# Fitting a nanobody to ribosomal protein bL12

The site on large ribosomal subunit protein bL12 mixes greasy side chains with acidic and basic ones, spread over helices, a loop and a strand. A binder has to cover the nonpolar surface while finding partners for the polar groups it takes away from water. The binder here is a 126-residue nanobody. None of these designs has been made or assayed, and every structure and outcome is computed.

Target sequence: MSNIESIVEKLSSLTLLQAAELSKRLEEEWGVSAAAPVAVVASAAGESAAAVAEKTEFEVFLEGFDAKKKISVIKEVRAITELGLKEAKDFVESAPKSLKTGVSKDEAEELKKKLEAAGATIILR

Starting nanobody: QVQLVESGGGLVQAGGSLRLSCAASGRTFRIKAYGWFRQAPGKEREIVGAIHWRFDITYYADSVRGRVTISRDYAQNTVYLQMNSLKPEDTAVYYCAASRIARYFSKKDPEKYDYWGQGTQVTVSS

In silico complex, binder last:
Amino acid sequence: MSNIESIVEKLSSLTLLQAAELSKRLEEEWGVSAAAPVAVVASAAGESAAAVAEKTEFEVFLEGFDAKKKISVIKEVRAITELGLKEAKDFVESAPKSLKTGVSKDEAEELKKKLEAAGATIILR
Amino acid sequence: QVQLVESGGGLVQAGGSLRLSCAASGRTFRIKAYGWFRQAPGKEREIVGAIHWRFDITYYADSVRGRVTISRDYAQNTVYLQMNSLKPEDTAVYYCAASRIARYFSKKDPEKYDYWGQGTQVTVSS
Repeated sequence: MSNIESIVEKLSSLTLLQAAELSKRLEEEWGVSAAAPVAVVASAAGESAAAVAEKTEFEVFLEGFDAKKKISVIKEVRAITELGLKEAKDFVESAPKSLKTGVSKDEAEELKKKLEAAGATIILR
Repeated sequence: QVQLVESGGGLVQAGGSLRLSCAASGRTFRIKAYGWFRQAPGKEREIVGAIHWRFDITYYADSVRGRVTISRDYAQNTVYLQMNSLKPEDTAVYYCAASRIARYFSKKDPEKYDYWGQGTQVTVSS
């Protein structure tokens, strides 16, 4: 059995929610934003009609941050980007600046939630 | 195995512009960052800039800051280096490099990068 066929077999056993989570994780891991139908295939069955009417790609824009929470924001950026301290600090201090473009609605909202909890101001556009 | 192929090099007059491309193929799913390096005759290979693959986070060396822009196209799995206001000292072979480690983004040490292209020549005439 080829590796691809084995992977397809395991994917076929996933629930709709598990498949959506896997797709989201793969997009983050590979740094890609799949077309809306592909990226959310398992979840898209119920959402495809609504997704046609909605914006499918977002920009996660770092507008700024609470100065008292600068360190917390830097730590969160390090966690989500896997950057070193210096690189994450430099990025946060360069705000306002785009963090990521071409992001699905679900991923954009997750990034916004995490970063705003840390003290950042995030614009989804 | 990952393959990187640079293109877009050539001869250009000082003050001109070029856009280099780096097409990635093979097992690219674990690449976290791409870098552009250059090597002039008789000099060591030096970083020009780098881009995080998943996020819009870039680095540019001071020698080229303000004159170059790195971008990418996810659908074509391609990274670009736009160079403007080119100078004769920009003459070099330009290499695309890739790293599987995100925190090695912007590191000047070529050993931090896992994959390399064969390079494309850029020549800037006065």

Residues are numbered sequentially along each chain, not by an antibody scheme. Replacements are always in the binder, and each mutant is built on and compared with the baseline, the best design so far.

## Around the target's E82–G84 loop

Problem: Binder R30 in CDR1 and I101 in CDR3 have no steady target contact, while R103 pairs its backbone with target E82 and rests on target L83. With R30S, I101T and R103K, does predicted binding drop?

Solution: No, it is predicted to climb, and this mutant becomes the baseline. S30 and T101 make no steady contact either, K103 only grazes the target, and binder A102 loosens against target E82. These contacts do not explain the gain, and no single replacement can be credited.

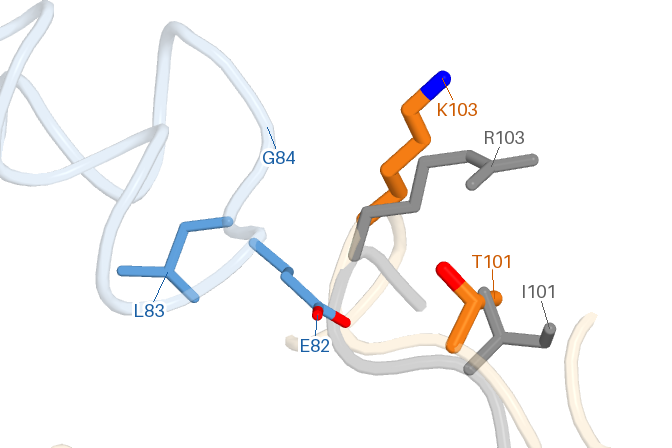
R103K and I101T near target E82, L83 and G84, with old side chains gray, new ones orange and target residues blue. Here and below, any dashes link polar atoms that lie close in one sampled model; the description keeps to bonds found in a majority of the models.

Problem: Binder D56 in CDR2 pairs its backbone with target L99, lies against target K100 and hydrogen-bonds to target T101. In CDR3, Y104 brushes target E87 and S106 hydrogen-bonds to it. Do D56Q, Y104W and S106Y make the modelled binder less sticky?

Solution: Yes, it is predicted to be far less sticky, and no reliable pose emerges. All three side chains grow, so crowding or broken hydrogen bonds could be responsible.

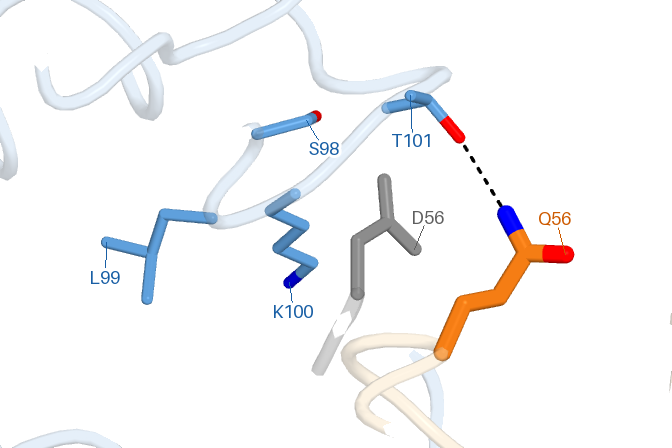
D56Q beside target S98, L99, K100 and T101.

Problem: Binder F105 in CDR3 lies against target L83 and E87. Is F105W predicted to be a stronger binder, a weaker one or no different?

Solution: A weaker binder, by prediction. Tryptophan touches the same two residues, so its larger ring seems to add bulk without finding a new partner.

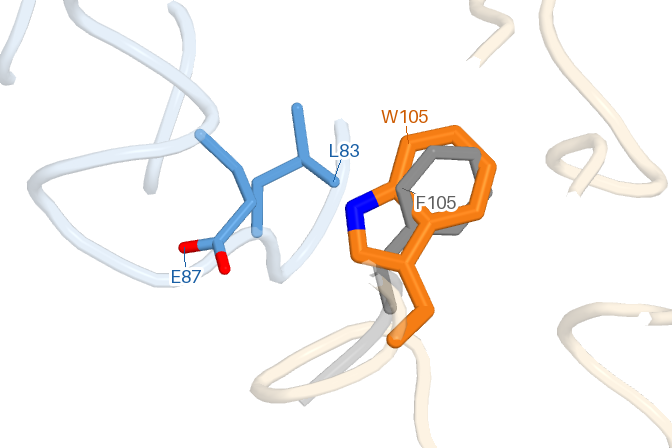
F105W next to target L83 and E87.

Problem: Binder A102 in CDR3 sits lightly against target T81, E82, L83 and G84. Is it fair to expect A102E to outperform the baseline?

Solution: No, it is predicted to underperform by a wide margin, with no dependable pose. Glutamate probably needs more room than this spot offers, and it would bring a negative charge close to target E82.

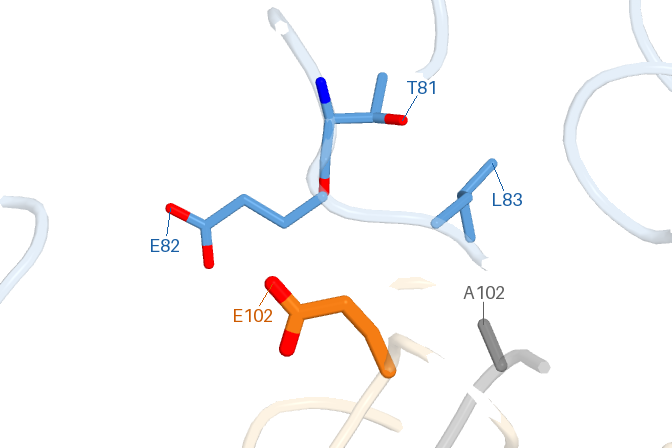
A102E near target T81, E82 and L83.

## The target's strand and the helix carrying E87

Problem: Binder D56 holds the target strand from L99 to T101, and F105 covers target L83 and E87. Do D56V and F105L together make the modelled association less stable?

Solution: No, predicted stability is about the same, and the baseline stays. V56 keeps the backbone bond to target L99 and nestles against S98 and L99, but loses the bonds to T101. L105 rests on target L83, while binder Y59 and the backbone of S106 gain hydrogen bonds to target E87. Losses and gains may be cancelling.

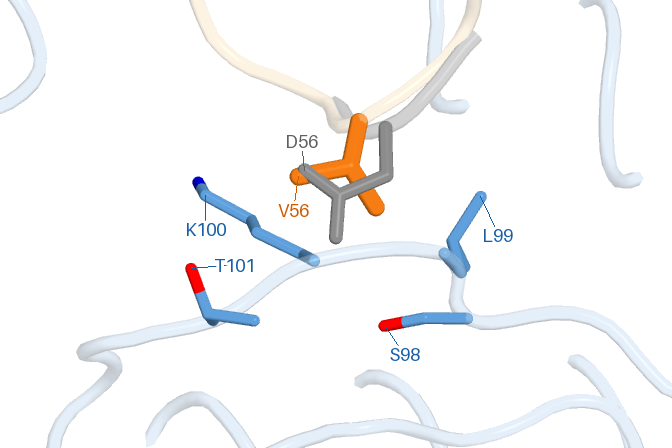
D56V beside target S98, L99, K100 and T101, with the earlier binder overlaid on the new pose.

Problem: Binder R54 in CDR2 sits near the like charge of target K100, and S106 hydrogen-bonds to target E87. How do R54Q and S106H change predicted affinity?

Solution: They probably lower it. Q54 removes the like-charge pairing, and H106 both bonds to and presses against target E87. These changes look favorable, so the contacts leave the predicted loss unexplained.

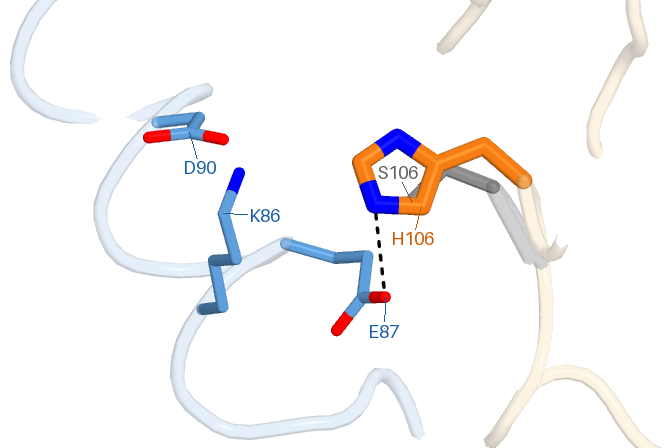
S106H near target K86, E87 and D90.

Problem: The ring of binder F105 meets target L83 and E87. Judge F105Y: does predicted binding drop?

Solution: Yes, it drops in the prediction. Tyrosine keeps both contacts, and binder K107 even gains a salt bridge to target E87. The added hydroxyl may be awkward to accommodate, though the contacts show no penalty.

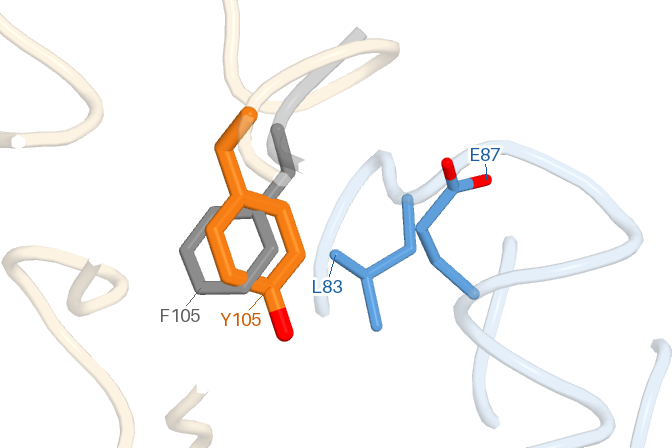
F105Y next to target L83 and E87.

Problem: Binder D56 bonds to the target strand, its neighbor I57 sits on target T81, L83 and F91, and S106 bonds to target E87. With D56F, I57L and S106Y, is the binder expected to become less sticky?

Solution: Yes, far less sticky by prediction, and its placement becomes uncertain. Two small polar residues give way to rings while a hydrophobic contact changes shape, and any of these could spoil the fit.

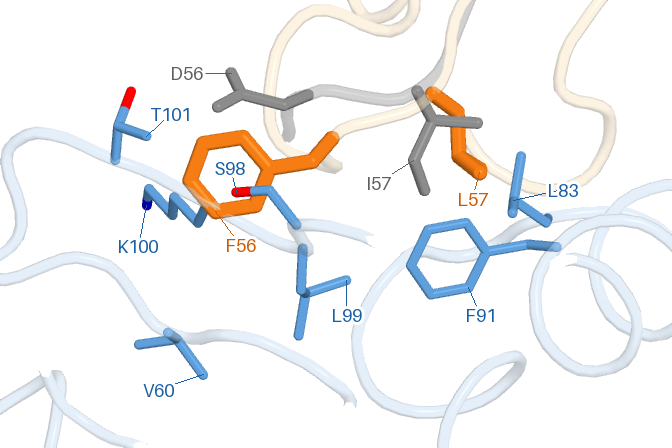
D56F and I57L, overlaid on the baseline's pose, near target L83, F91 and S98 to T101.

Problem: Binder R54 lies close to target K100, and F105 leans on target L83 and E87. Which bin fits R54K with F105T: predicted stronger, weaker or unchanged?

Solution: Predicted weaker. Both new side chains only skim the target. Binder D56 gains a hydrogen bond to target S98 but loses its hold on K100 and T101. Threonine may be too small to cover target L83, although the two replacements cannot be separated.

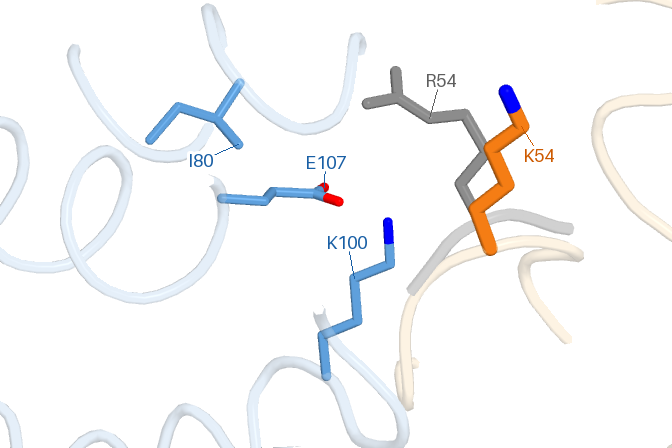
R54K near target I80, K100 and E107.

Problem: Binder A102 makes only glancing contact with the target from T81 to G84. Would it be accurate to say that A102G beats the baseline in predicted binding?

Solution: No, it is predicted to fall far short. G102 still grazes the target loop and binder K103 gains a backbone bond to target E82, but binder H52 loses contact with target L83. Since glutamate also fares badly, alanine's methyl may be just enough to fill the space and steady CDR3.

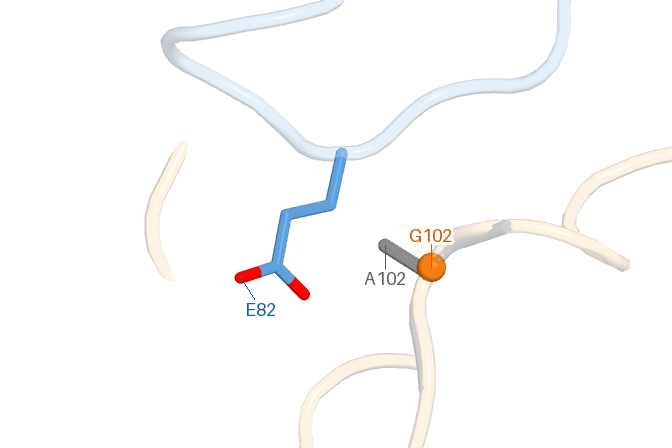
A102G beside target E82, with the earlier binder overlaid on the new pose.

## The nonpolar patch under CDR2

Problem: Binder F55 nestles among target I80, T81, L99 and K100. Does F55L make the predicted association less stable?

Solution: Yes, much less stable in the prediction, with no trustworthy pose. Leucine is also hydrophobic, so this patch probably needs the size and flat shape of the ring.

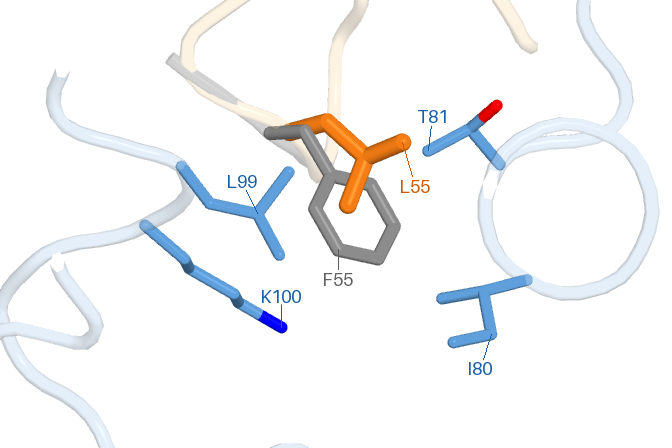
F55L, overlaid on the baseline's pose, among target I80, T81, L99 and K100.

Problem: Binder R54 neighbors target K100, I57 covers target T81, L83 and F91, and F105 meets target L83 and E87. What do R54S, I57K and F105R do to predicted affinity?

Solution: They probably lower it sharply, and the model cannot place the binder with confidence. Two charges replace the nonpolar groups around target L83. That is a plausible cause, since burying a charge is costly, but no replacement is isolated.

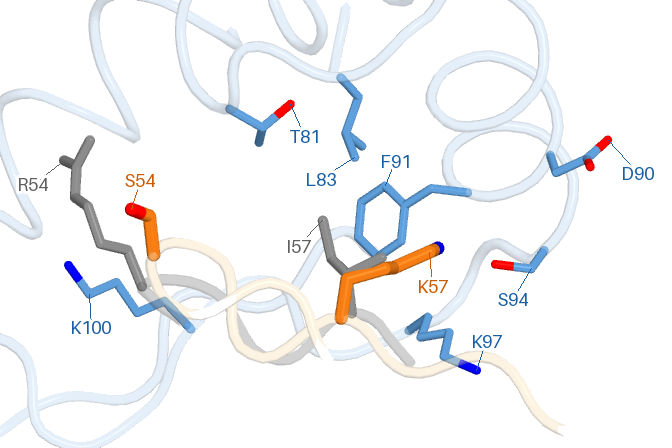
I57K and R54S, overlaid on the baseline's pose, near target T81, L83, F91 and K100.

## Target E87, L83 and the strand edge

Problem: Binder K107 and K112, both in CDR3, have no steady target contact in the baseline. With K107R and K112Y, does predicted binding drop?

Solution: No, it is predicted to climb, and both replacements join the baseline. R107 forms a salt bridge with target E87, binder K103 settles against target G84, and Y112 makes no steady contact. Arginine's reach and broad charged tip may suit the glutamate, though Y112 could contribute indirectly.

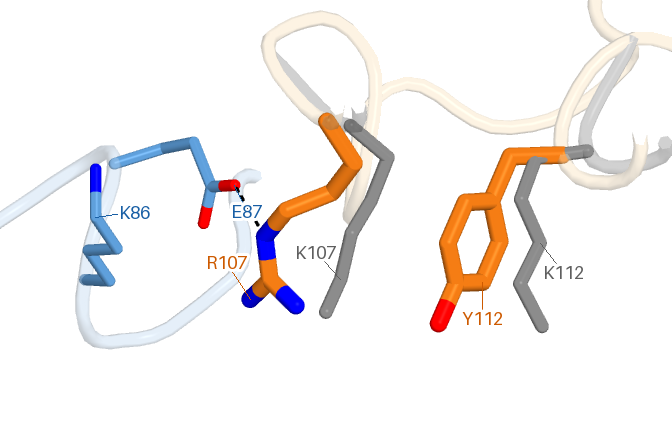
K107R and K112Y, with target K86 and E87 drawn.

Problem: Binder D56 still contacts target L99 and K100, and bonds to both the backbone and side chain of target T101. Does D56V alone make the modelled binder less sticky?

Solution: Yes, it is predicted to be much less sticky. Valine keeps the backbone bond to target L99 and touches S98 and L99, but has no polar group to offer T101. The extra nonpolar contact apparently cannot repay those lost bonds.

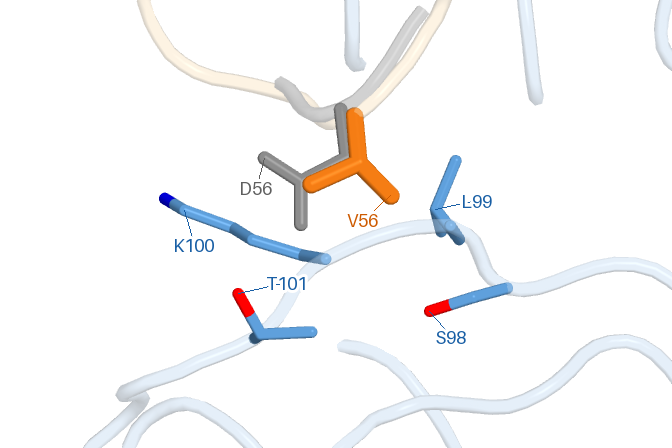
D56V beside target S98, L99, K100 and T101.

Problem: Binder F105 still spans target L83 and E87. Sort F105L alone by predicted binding: stronger, weaker or no change?

Solution: Stronger, by prediction, and it becomes the baseline. Leucine stays on target L83 and gives up E87, against which binder S106 now settles. A medium-sized nonpolar side chain seems to cover L83 while leaving room for polar neighbors. This gain may also explain why D56V and F105L broke even together, although on an earlier baseline.

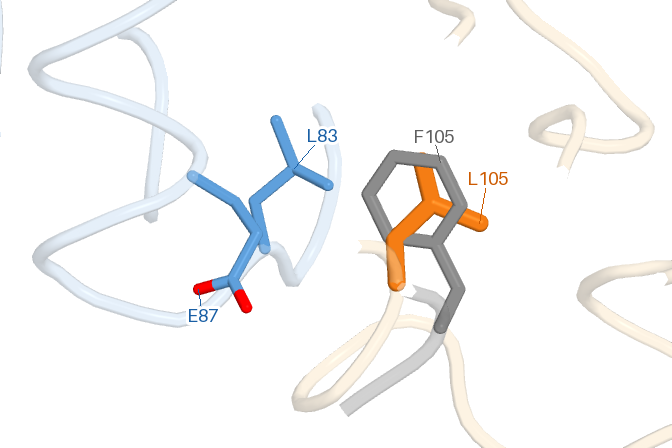
F105L next to target L83 and E87, with the earlier binder overlaid on the new pose.

Problem: Binder D56 bonds to the target strand, Y59 in CDR2 has no steady contact, and Y104 brushes target E87. Is a mutant with D56N, Y59G and Y104T expected to outperform the baseline?

Solution: No, it is predicted to do far worse, and no convincing pose is found. Asparagine keeps aspartate's shape but lacks its charge beside target K100. Removing two tyrosines might also unsettle the loops, so the cause stays open.

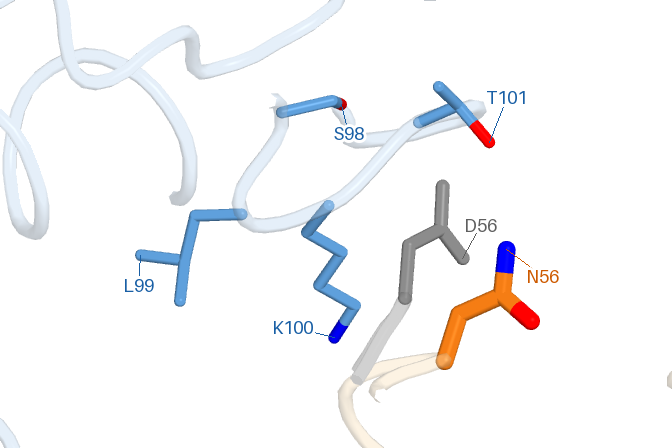
D56N, overlaid on the baseline's pose, beside target S98, L99, K100 and T101.

Problem: Binder Y59 makes no steady contact, and R107 forms a salt bridge with target E87. Do Y59F and R107P make the modelled association less stable?

Solution: Yes, it is predicted to become less stable, so the baseline stays. F59 now leans on target E87, but P107 only brushes it, and binder K103 loses a backbone bond to target G84. The missing salt bridge and proline's constraint on the loop are likely causes, though Y59F is not tested alone.

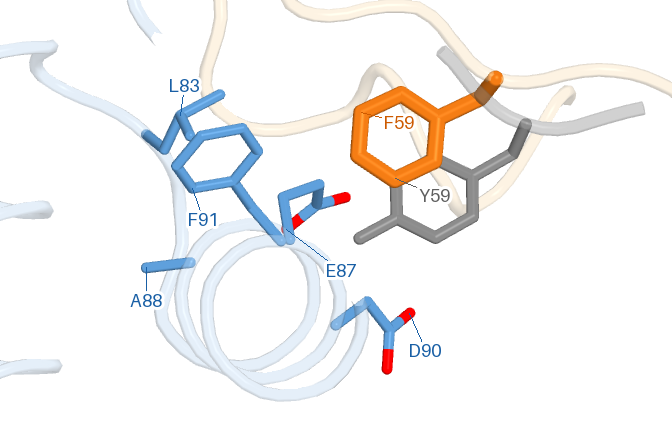
Y59F near target L83, E87, D90 and F91.

## What this target wants

The best design carries R30S, I101T, R103K, F105L, K107R and K112Y. It is predicted to bind far better than the starting nanobody, and its interface is modelled with confidence.

Final nanobody: QVQLVESGGGLVQAGGSLRLSCAASGRTFSIKAYGWFRQAPGKEREIVGAIHWRFDITYYADSVRGRVTISRDYAQNTVYLQMNSLKPEDTAVYYCAASRTAKYLSRKDPEYYDYWGQGTQVTVSS

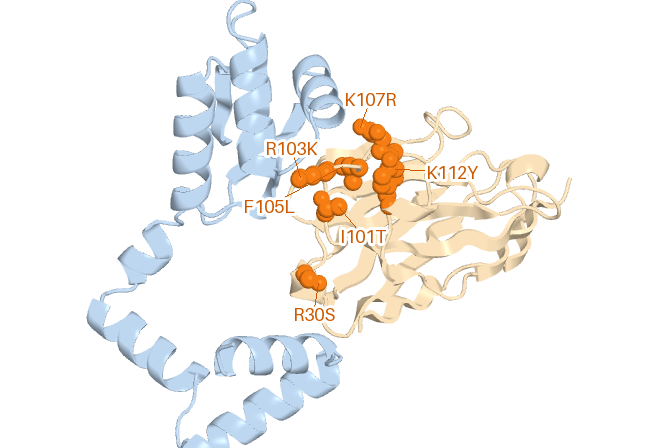
The final complex, with the target pale blue, the binder pale orange and the side chains that differ from the start as orange spheres.

The predictions favor keeping CDR2 intact. Binder F55 supplies an aromatic ring for target I80, T81, L99 and K100, and D56 supplies a short acidic side chain that bonds to target T101. Binder I57 covers target T81, L83 and F91, H52 bonds to the backbone of target T81, and R54 forms a salt bridge with target E107 in the final model. In CDR1, K32 pairs with target E82. These last four positions are never changed alone, so their needs are less certain.

In CDR3, the predictions favor alanine at 102 and leucine at 105, over target L83. Binder K103 bonds through its backbone to target G84, while a small polar S106 and a positive R107 engage target E87.

The predictions argue against leucine at binder position 55, valine at 56, glycine or glutamate at 102, and larger rings at 105. Mutants that put charges around target L83 or proline at 107 also fare worse, though each carries other replacements too.